User: A tryptophan sits on one of the strands at this site on the bacterial lactose phosphotransferase system repressor. I have its sequence and that of a 64-residue minibinder.

Target: MGHMLKAARHDAIIELLRDRPAMRTVDVARNLNVSMATARRDCIALEDKGIIERSWGGIQLVTSVDDHFGDVMNHHAQAKAAIARKAAELVHDGDTIIMDIGTTVHHLSGLLTGRSITVLTASLPVFEALKTAPDVTVVVLGGVWSERYQCFDGQFVAEALTHHQADLAFLGCSGVSANGRVRDTSRSQAHIKQAIIAAATRSYLLVDSEKFPGVGAHSPFTIEEVSGVITTGPLPLDFDAHGESTVEVITA

Starting binder: MVKPLFYKDNSVFFYYVEIRKDKDGDLVGDFYFPIKGEKKVLTIKAKDFSELYKKFLKLYKELQ

Co-folded model of the target and the binder:
Amino acid sequence: MGHMLKAARHDAIIELLRDRPAMRTVDVARNLNVSMATARRDCIALEDKGIIERSWGGIQLVTSVDDHFGDVMNHHAQAKAAIARKAAELVHDGDTIIMDIGTTVHHLSGLLTGRSITVLTASLPVFEALKTAPDVTVVVLGGVWSERYQCFDGQFVAEALTHHQADLAFLGCSGVSANGRVRDTSRSQAHIKQAIIAAATRSYLLVDSEKFPGVGAHSPFTIEEVSGVITTGPLPLDFDAHGESTVEVITA
Amino acid sequence: MVKPLFYKDNSVFFYYVEIRKDKDGDLVGDFYFPIKGEKKVLTIKAKDFSELYKKFLKLYKELQ
Repeated sequence: MGHMLKAARHDAIIELLRDRPAMRTVDVARNLNVSMATARRDCIALEDKGIIERSWGGIQLVTSVDDHFGDVMNHHAQAKAAIARKAAELVHDGDTIIMDIGTTVHHLSGLLTGRSITVLTASLPVFEALKTAPDVTVVVLGGVWSERYQCFDGQFVAEALTHHQADLAFLGCSGVSANGRVRDTSRSQAHIKQAIIAAATRSYLLVDSEKFPGVGAHSPFTIEEVSGVITTGPLPLDFDAHGESTVEVITA
Repeated sequence: MVKPLFYKDNSVFFYYVEIRKDKDGDLVGDFYFPIKGEKKVLTIKAKDFSELYKKFLKLYKELQ
């Protein structure tokens, strides 16, 4: 228990906020076992850096740091819908597909209700969108429930994926660096994305322009590790300047 | 071979669940999960996923 370094305390605060809509400063102090004075100073420092912000329920992560699913659904909805329409064109009856978490992948789920497919997902929103589709079989991957992401999470999800083979996978992300490194704000979600890519014959990253460079301290994969990227504009990436990439770029 | 779950707290002890609808609109889920070194299946019916999951969790705990 003991004393934590300032940087470790700040990382711990960020982790606490990932699975919650907001926290009061007293709850931060309690969870980290520090004084109210220390918790307040830490929160002020994080707020000054633009990492957290005030809400009427306490403090929360700035939207661009770690977006809550419900808050993001309508943001850039036209771009997400366009990307989803292009992704749907890749799906054929008889396919087994893996659908990641995220609002852009969720937009795709609504377009697949008329298909005859099998969908593997840990995402409750994806399941809810497809549960009424008569010819869609949804396989929900088990794990530890995450209220923030509305999904099952953790190593067990990744383990379950090792027992499946899919034709296609559709992935989301929190960002893409200029050098093509894909970013995620959650270590466990980053690990799951690696398992998704490994379980599918072809994989596509669904990403709108706001995700360049995006956010996230974890790098689950690089753009070159997926089969393609579906996006709404030219990729602002240095790596594609080499010209001979095998990664398909689909502009929606 | 069945592999154990990695998380003890708030973990759901299934690998995956295949979900279909019956004619009344109820969800029917086939949960594939480990117990005592074996992969087992439980078939559970519920009105929505939350109820389906709670029923599985209760039965899973009784099997331990």

How does the pair fit together?

Model: The binder's first strand pairs with the target's strand from Val138 toward Gly142, with the target's Phe127, Trp145 and Phe152 nearby. The structures are computed, so every binding effect is a prediction, not a measurement. Each step mutates the template, the best binder so far.

User: Binder Val17 packs against target Val140 and shares a backbone hydrogen bond with it. Is Val17Ala likely to strengthen binding?

Model: No, it probably weakens it, so the template stands. No reliable pose emerges. Alanine may cover Val140 less well, and it favors strands less than valine does.

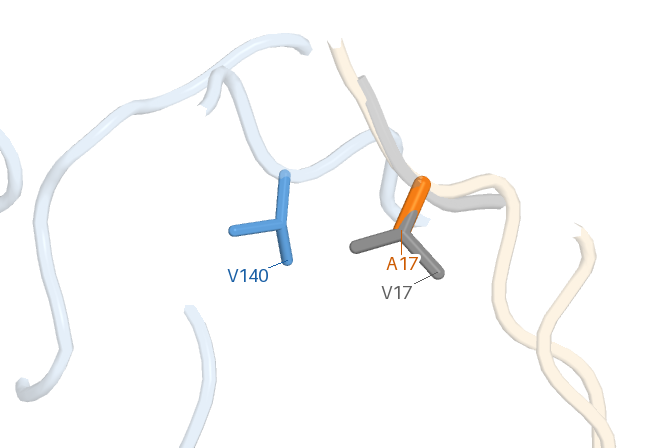
Val17Ala beside target Val140, with the old side chain gray, the new one orange and the target blue. Throughout, dashed lines are the polar contacts of just the one model drawn; the text follows the consensus of the predictions, so the two can differ.

User: Evaluate Ser11Gln, Phe14Leu and Ile19Arg together. On the target, the serine grazes Val144, the phenylalanine meets Gly142 and Phe152, and the isoleucine contacts Phe127, Val138 and Val140.

Model: Predicted affinity drops sharply, with no dependable pose, so all are discarded. Arginine plausibly suits that hydrophobic patch poorly, though its effect isn't isolated.

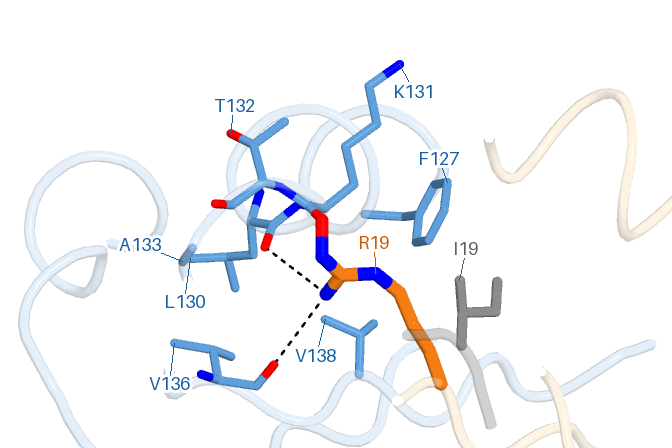
Ile19Arg near target Phe127, Lys131 and Val138.

User: With Val12Met, Tyr16Trp and Arg20Lys, would the binder lose grip? The valine touches target Phe152, the tyrosine lies against Val139, Leu141 and His164, and the arginine has no lasting contact.

Model: No, its modeled grip tightens, making this the template. Trp16 keeps tyrosine's partners and adds the target's Ala160 and His163, perhaps because its larger ring spans strand and helix. Met12 meets target Gly142 and Phe156, and Lys20 reaches target Thr137. Any could contribute.

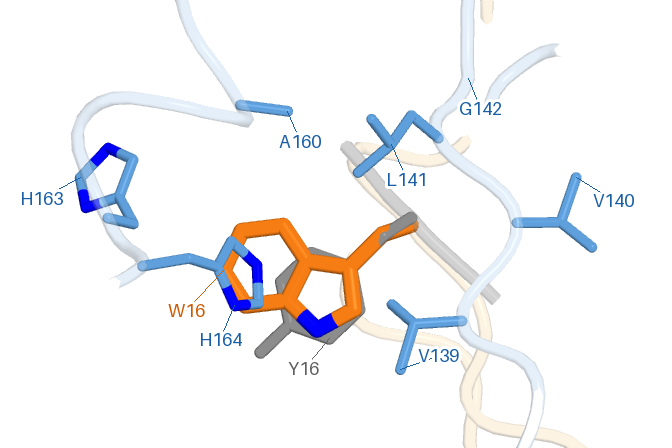
Tyr16Trp among target Val139, Leu141, His163 and His164.

User: Binder Tyr15 now makes just a backbone hydrogen bond to target Gly142. Does Tyr15Gln disrupt association?

Model: No, association is predicted to improve, and glutamine stays. The backbone bond persists, and binder Pro4 settles against target Phe152. The benefit may be indirect, since glutamine adds no contact itself.

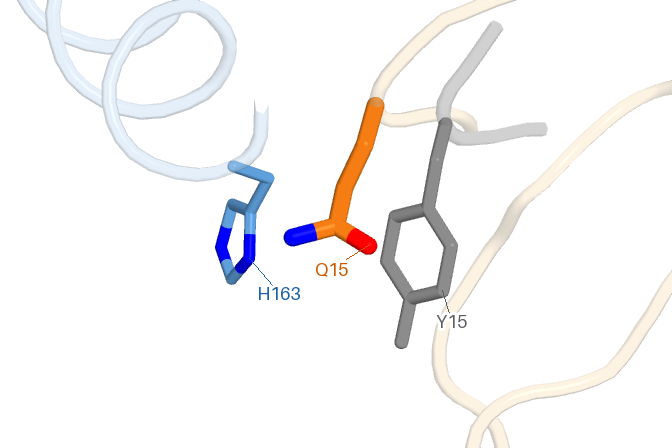
Tyr15Gln near target His163.

User: Say we introduce Lys3Tyr, where the lysine brushes target Trp145. Gain, loss, or no real change?

Model: A predicted loss, so lysine remains. Tyrosine rests on target Leu124 and hydrogen-bonds to Glu128, contacts that leave the decline unexplained.

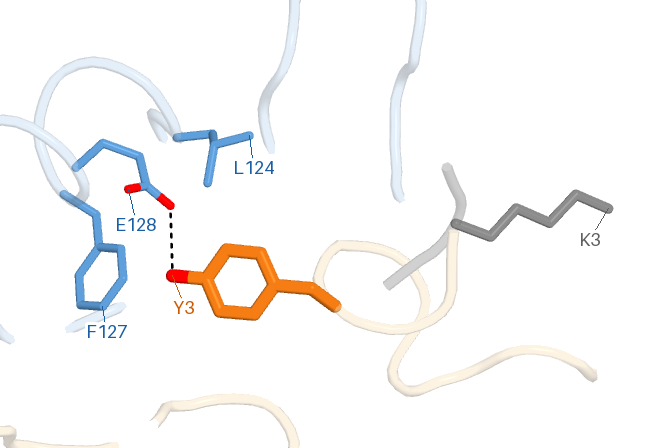
Lys3Tyr near target Leu124, Phe127 and Glu128, with the old binder overlaid on the new pose.

User: Are Pro4Phe, Gln15Leu, Lys20Leu and Lys21Leu together expected to enhance or reduce affinity? On the target, proline touches Trp145 and Phe152, glutamine bonds to Gly142's backbone, and the lysines meet Thr137 and Thr132, respectively.

Model: They are expected to reduce it greatly and are dropped. No convincing pose forms. Replacing several polar side chains with greasy ones may be unfavorable here, but no culprit can be singled out.

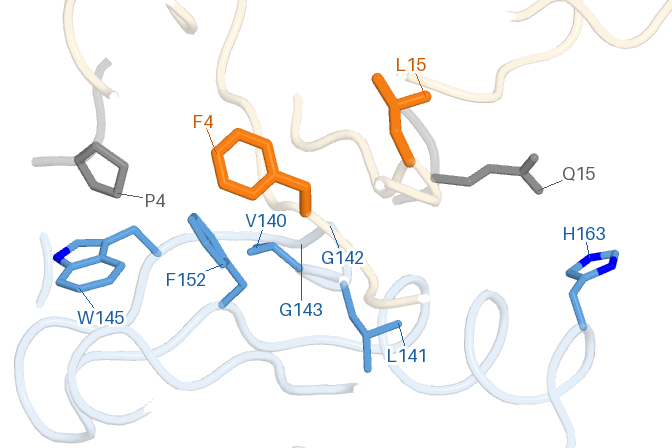
Pro4Phe and Gln15Leu overlaid on the earlier pose, near target Trp145, Phe152 and His163.

User: Are Ser11Ile, Lys21Val and Leu59Glu likely to strengthen binding? Only the lysine has a stable target partner, Thr132.

Model: Yes, likely, and all join the template. Val21 still meets target Thr132, the other two make no lasting contact, and binder Pro4 leaves target Phe152. Valine might steady the strand, but the contacts offer no clear explanation.

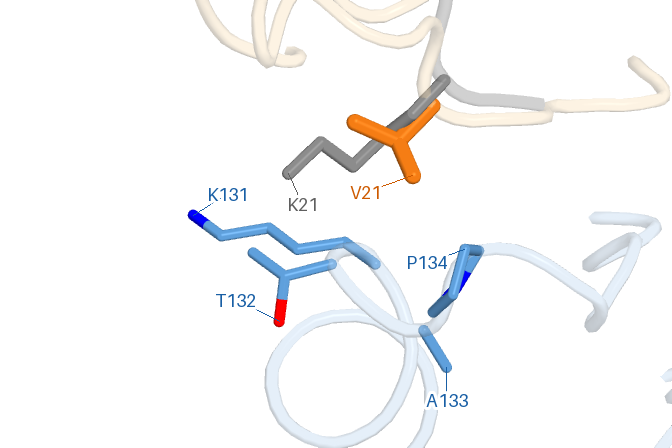
Lys21Val beside target Lys131, Thr132 and Pro134.

User: Evaluate Lys3Arg, Val17Leu, Lys20Met and Leu27Gln. Binder Lys3 now forms a salt bridge with target Glu147. The valine contacts target Val140, the other lysine Thr137, and the leucine skims Phe127 and Lys131.

Model: Computed affinity falls steeply, so the template holds. The salt bridge disappears as Arg3 grazes target Leu124. Leu17 keeps its backbone bond but stops packing against target Val140. Met20 retains target Thr137, and Gln27 hydrogen-bonds to target Lys131's backbone. The losses may outweigh this bond and some added packing elsewhere.

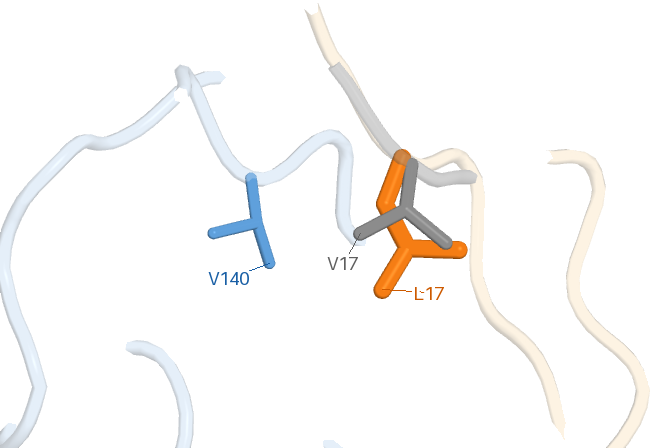
Val17Leu beside target Val140.

User: Would Tyr7Val, Val17Ala, Val21Ile and Phe49Leu loosen the grip? The old residues touch target Trp145, Val140, Thr132 and Phe127, respectively.

Model: Yes, the predicted grip loosens greatly, leaving no trustworthy pose, and none is kept. Three side chains shrink, two losing aromatic rings, which may remove too much hydrophobic cover.

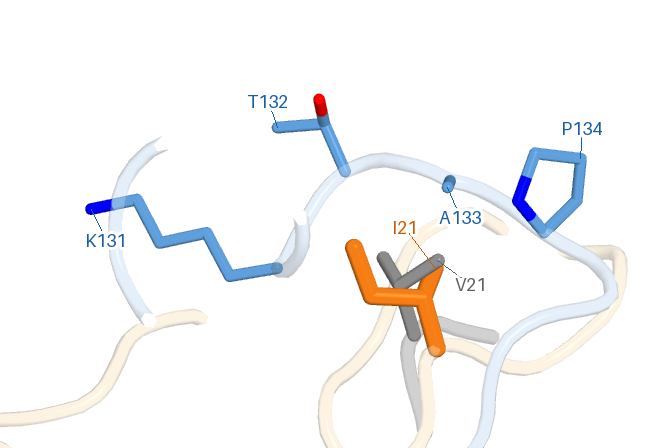
Val21Ile near target Lys131, Thr132 and Pro134.

User: Do Pro4Leu, Phe6Lys, Ile44Val and Asp48Ser disrupt association? Only the phenylalanine consistently touches the target, at Phe152.

Model: No, modeled association improves, and this becomes the template. Lys6 just brushes target Trp145, while the others make no persistent contact. The interface doesn't account for the gain.

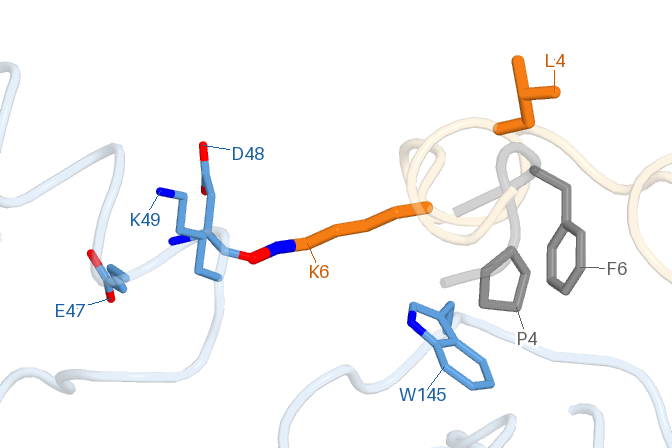
Phe6Lys and Pro4Leu near target Glu47, Asp48, Lys49 and Trp145, with the old binder overlaid on the new pose.

User: Say we make Phe13Gly, at a loop position with no regular target contact. Gain, loss, or no real change?

Model: No real change is predicted, so the template keeps phenylalanine. Glycine doesn't engage the target either, suggesting the ring contributes little.

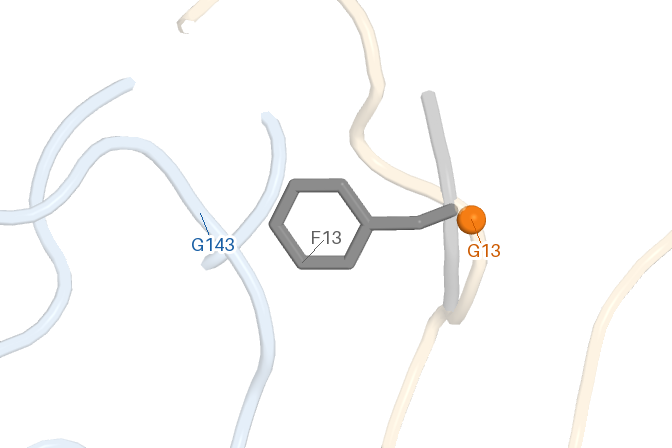
Phe13Gly near target Gly143.

User: Binder Lys61 sits in the helix, clear of the target. Is Lys61Glu expected to enhance or reduce affinity?

Model: It is expected to do neither, and isn't adopted. Glutamate also stays clear, so the reversed charge is probably too distant to matter.

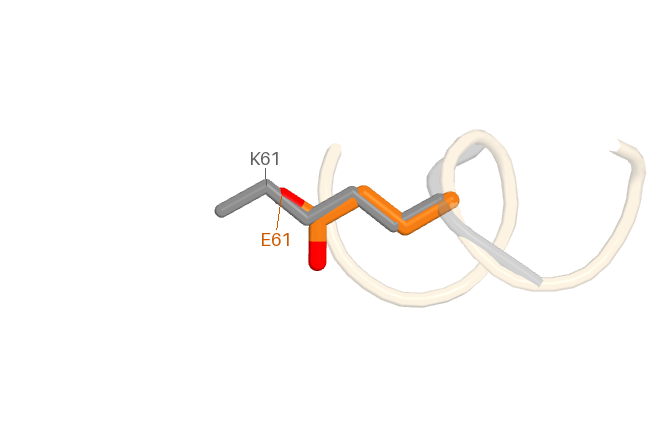
Lys61Glu, with no target residue close enough to draw.

User: Are Lys6His, Phe13Leu, Val17Leu and Ile19Leu likely to strengthen binding? The lysine grazes target Trp145, and the phenylalanine has no partner. The valine holds target Val140, while the isoleucine touches Phe127 and bonds to Val138's backbone.

Model: No, they probably weaken it greatly, and are set aside. His6 and Leu13 make no lasting contact. The strand leucines keep the old contacts, with Leu19 adding target Lys131, but binder Phe49 loses target Val140 and Phe152. Leucine's different branching may crowd that ring away.

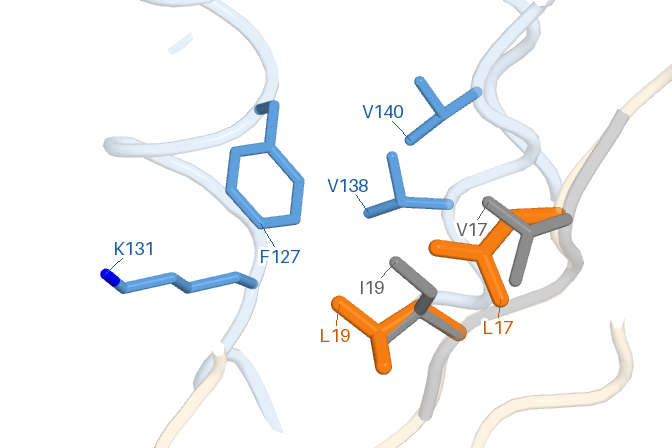
Ile19Leu and Val17Leu against target Phe127, Lys131, Val138 and Val140.

User: Evaluate Val2Ile, Phe14Tyr, Leu27Tyr and Phe49Ile. The first three old residues touch target Trp145 (lightly), Gly142 and Lys131, respectively. Binder Phe49 contacts target Phe127, Val140 and Phe152.

Model: Predicted affinity decreases sharply, with no credible pose, so the template is unchanged. Isoleucine may not span the patch that phenylalanine covers, though the other mutations could also be responsible.

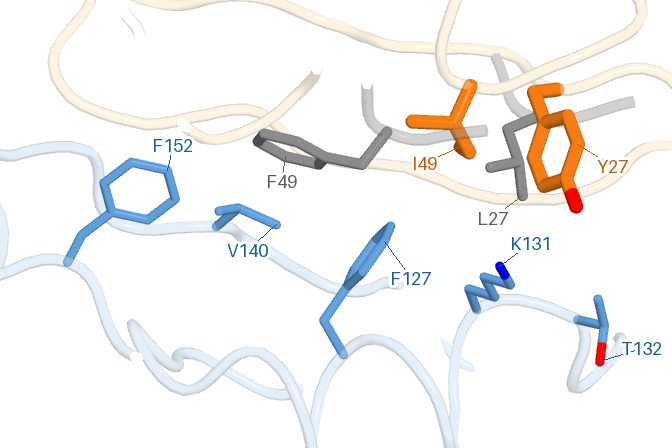
Phe49Ile and Leu27Tyr near target Phe127, Lys131, Val140 and Phe152.

User: Binder Trp16 lies against target Val139, Leu141, His163 and His164. Would Trp16Tyr loosen the grip?

Model: Yes, the modeled grip loosens greatly, so tryptophan stays. Tyrosine loses target His163, and binder Leu27's new contact with target Phe127 doesn't compensate. This lone mutation suggests that the larger ring's reach matters, and that it contributed to the earlier gain.

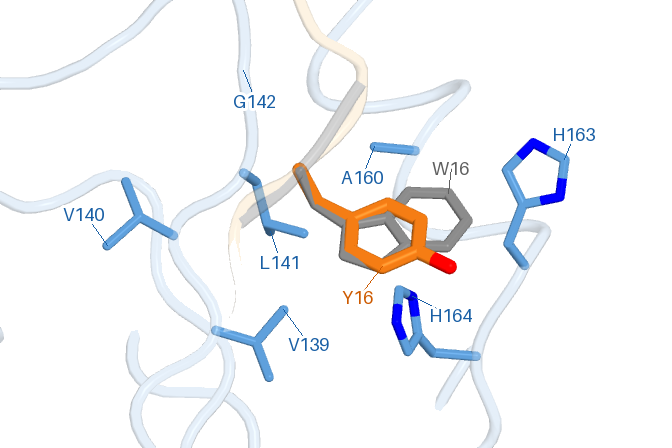
Trp16Tyr among target Val139, Leu141, His163 and His164.

User: Do Leu5Pro, Val17Ala and Val21Thr disrupt association? The leucine has no stable partner, and the valines contact target Val140 and Thr132, respectively.

Model: No, predicted association is about the same, and the template stands. Pro5 makes no lasting contact, Ala17 keeps only its backbone bond, and Thr21 hydrogen-bonds to target Lys131's backbone. Binder Val2 replaces Met1 on target Leu124 and bonds to target Gln150, while binder Lys3 meets target Glu147. These additions may offset alanine's lost packing.

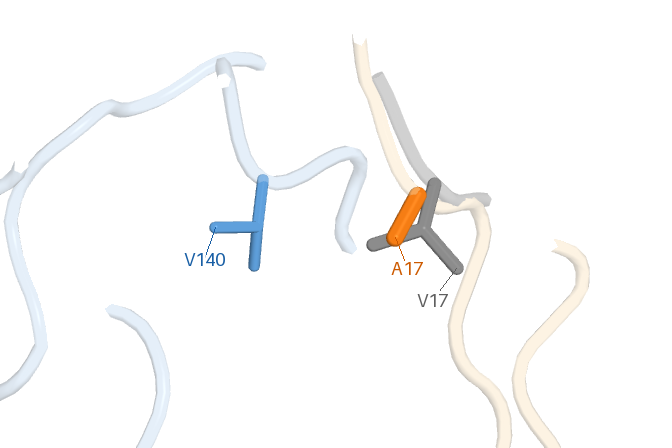
Val17Ala beside target Val140.

User: Which design is best overall, and what does this target want?

Model: The template from the step introducing Pro4Leu, Phe6Lys, Ile44Val and Asp48Ser is best, with a confidently modeled interface and far better predicted binding than the start.

Final binder: MVKLLKYKDNIMFFQWVEIKVDKDGDLVGDFYFPIKGEKKVLTVKAKSFSELYKKFLKEYKELQ

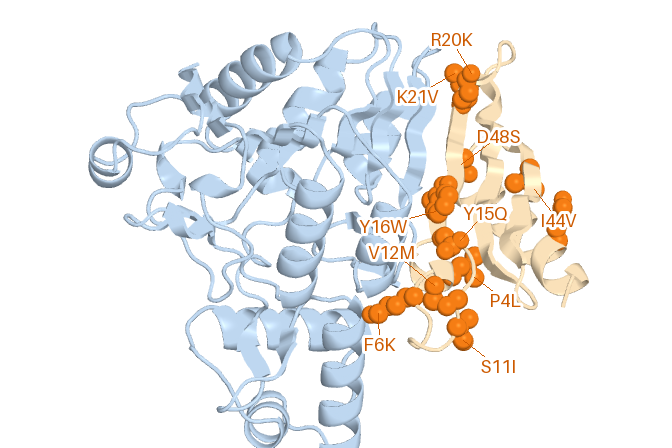
The final complex, with the target pale blue, the binder pale orange and side chains that differ from the start as orange spheres.

The predictions favor a paired strand, with binder Gln15, Val17 and Ile19 making backbone hydrogen bonds to target Gly142, Val140 and Val138. The clearest side-chain preference is tryptophan at binder position 16, spanning target Val139, Leu141, His163 and His164. Glutamine also beats tyrosine at 15.

They also favor hydrophobic, beta-branched side chains at binder positions 17 and 19, beside Phe49's ring, covering the target's Phe127, Val140 and Phe152. Much of that evidence comes from combined mutations.

Avoid tyrosine at binder positions 3 and 16. Be wary of leucine at 17 or 19, arginine at 19 and smaller residues at 49. Alanine at 17 hurts predicted binding alone, though one combination tolerates it, while positions 13 and 61 appear forgiving.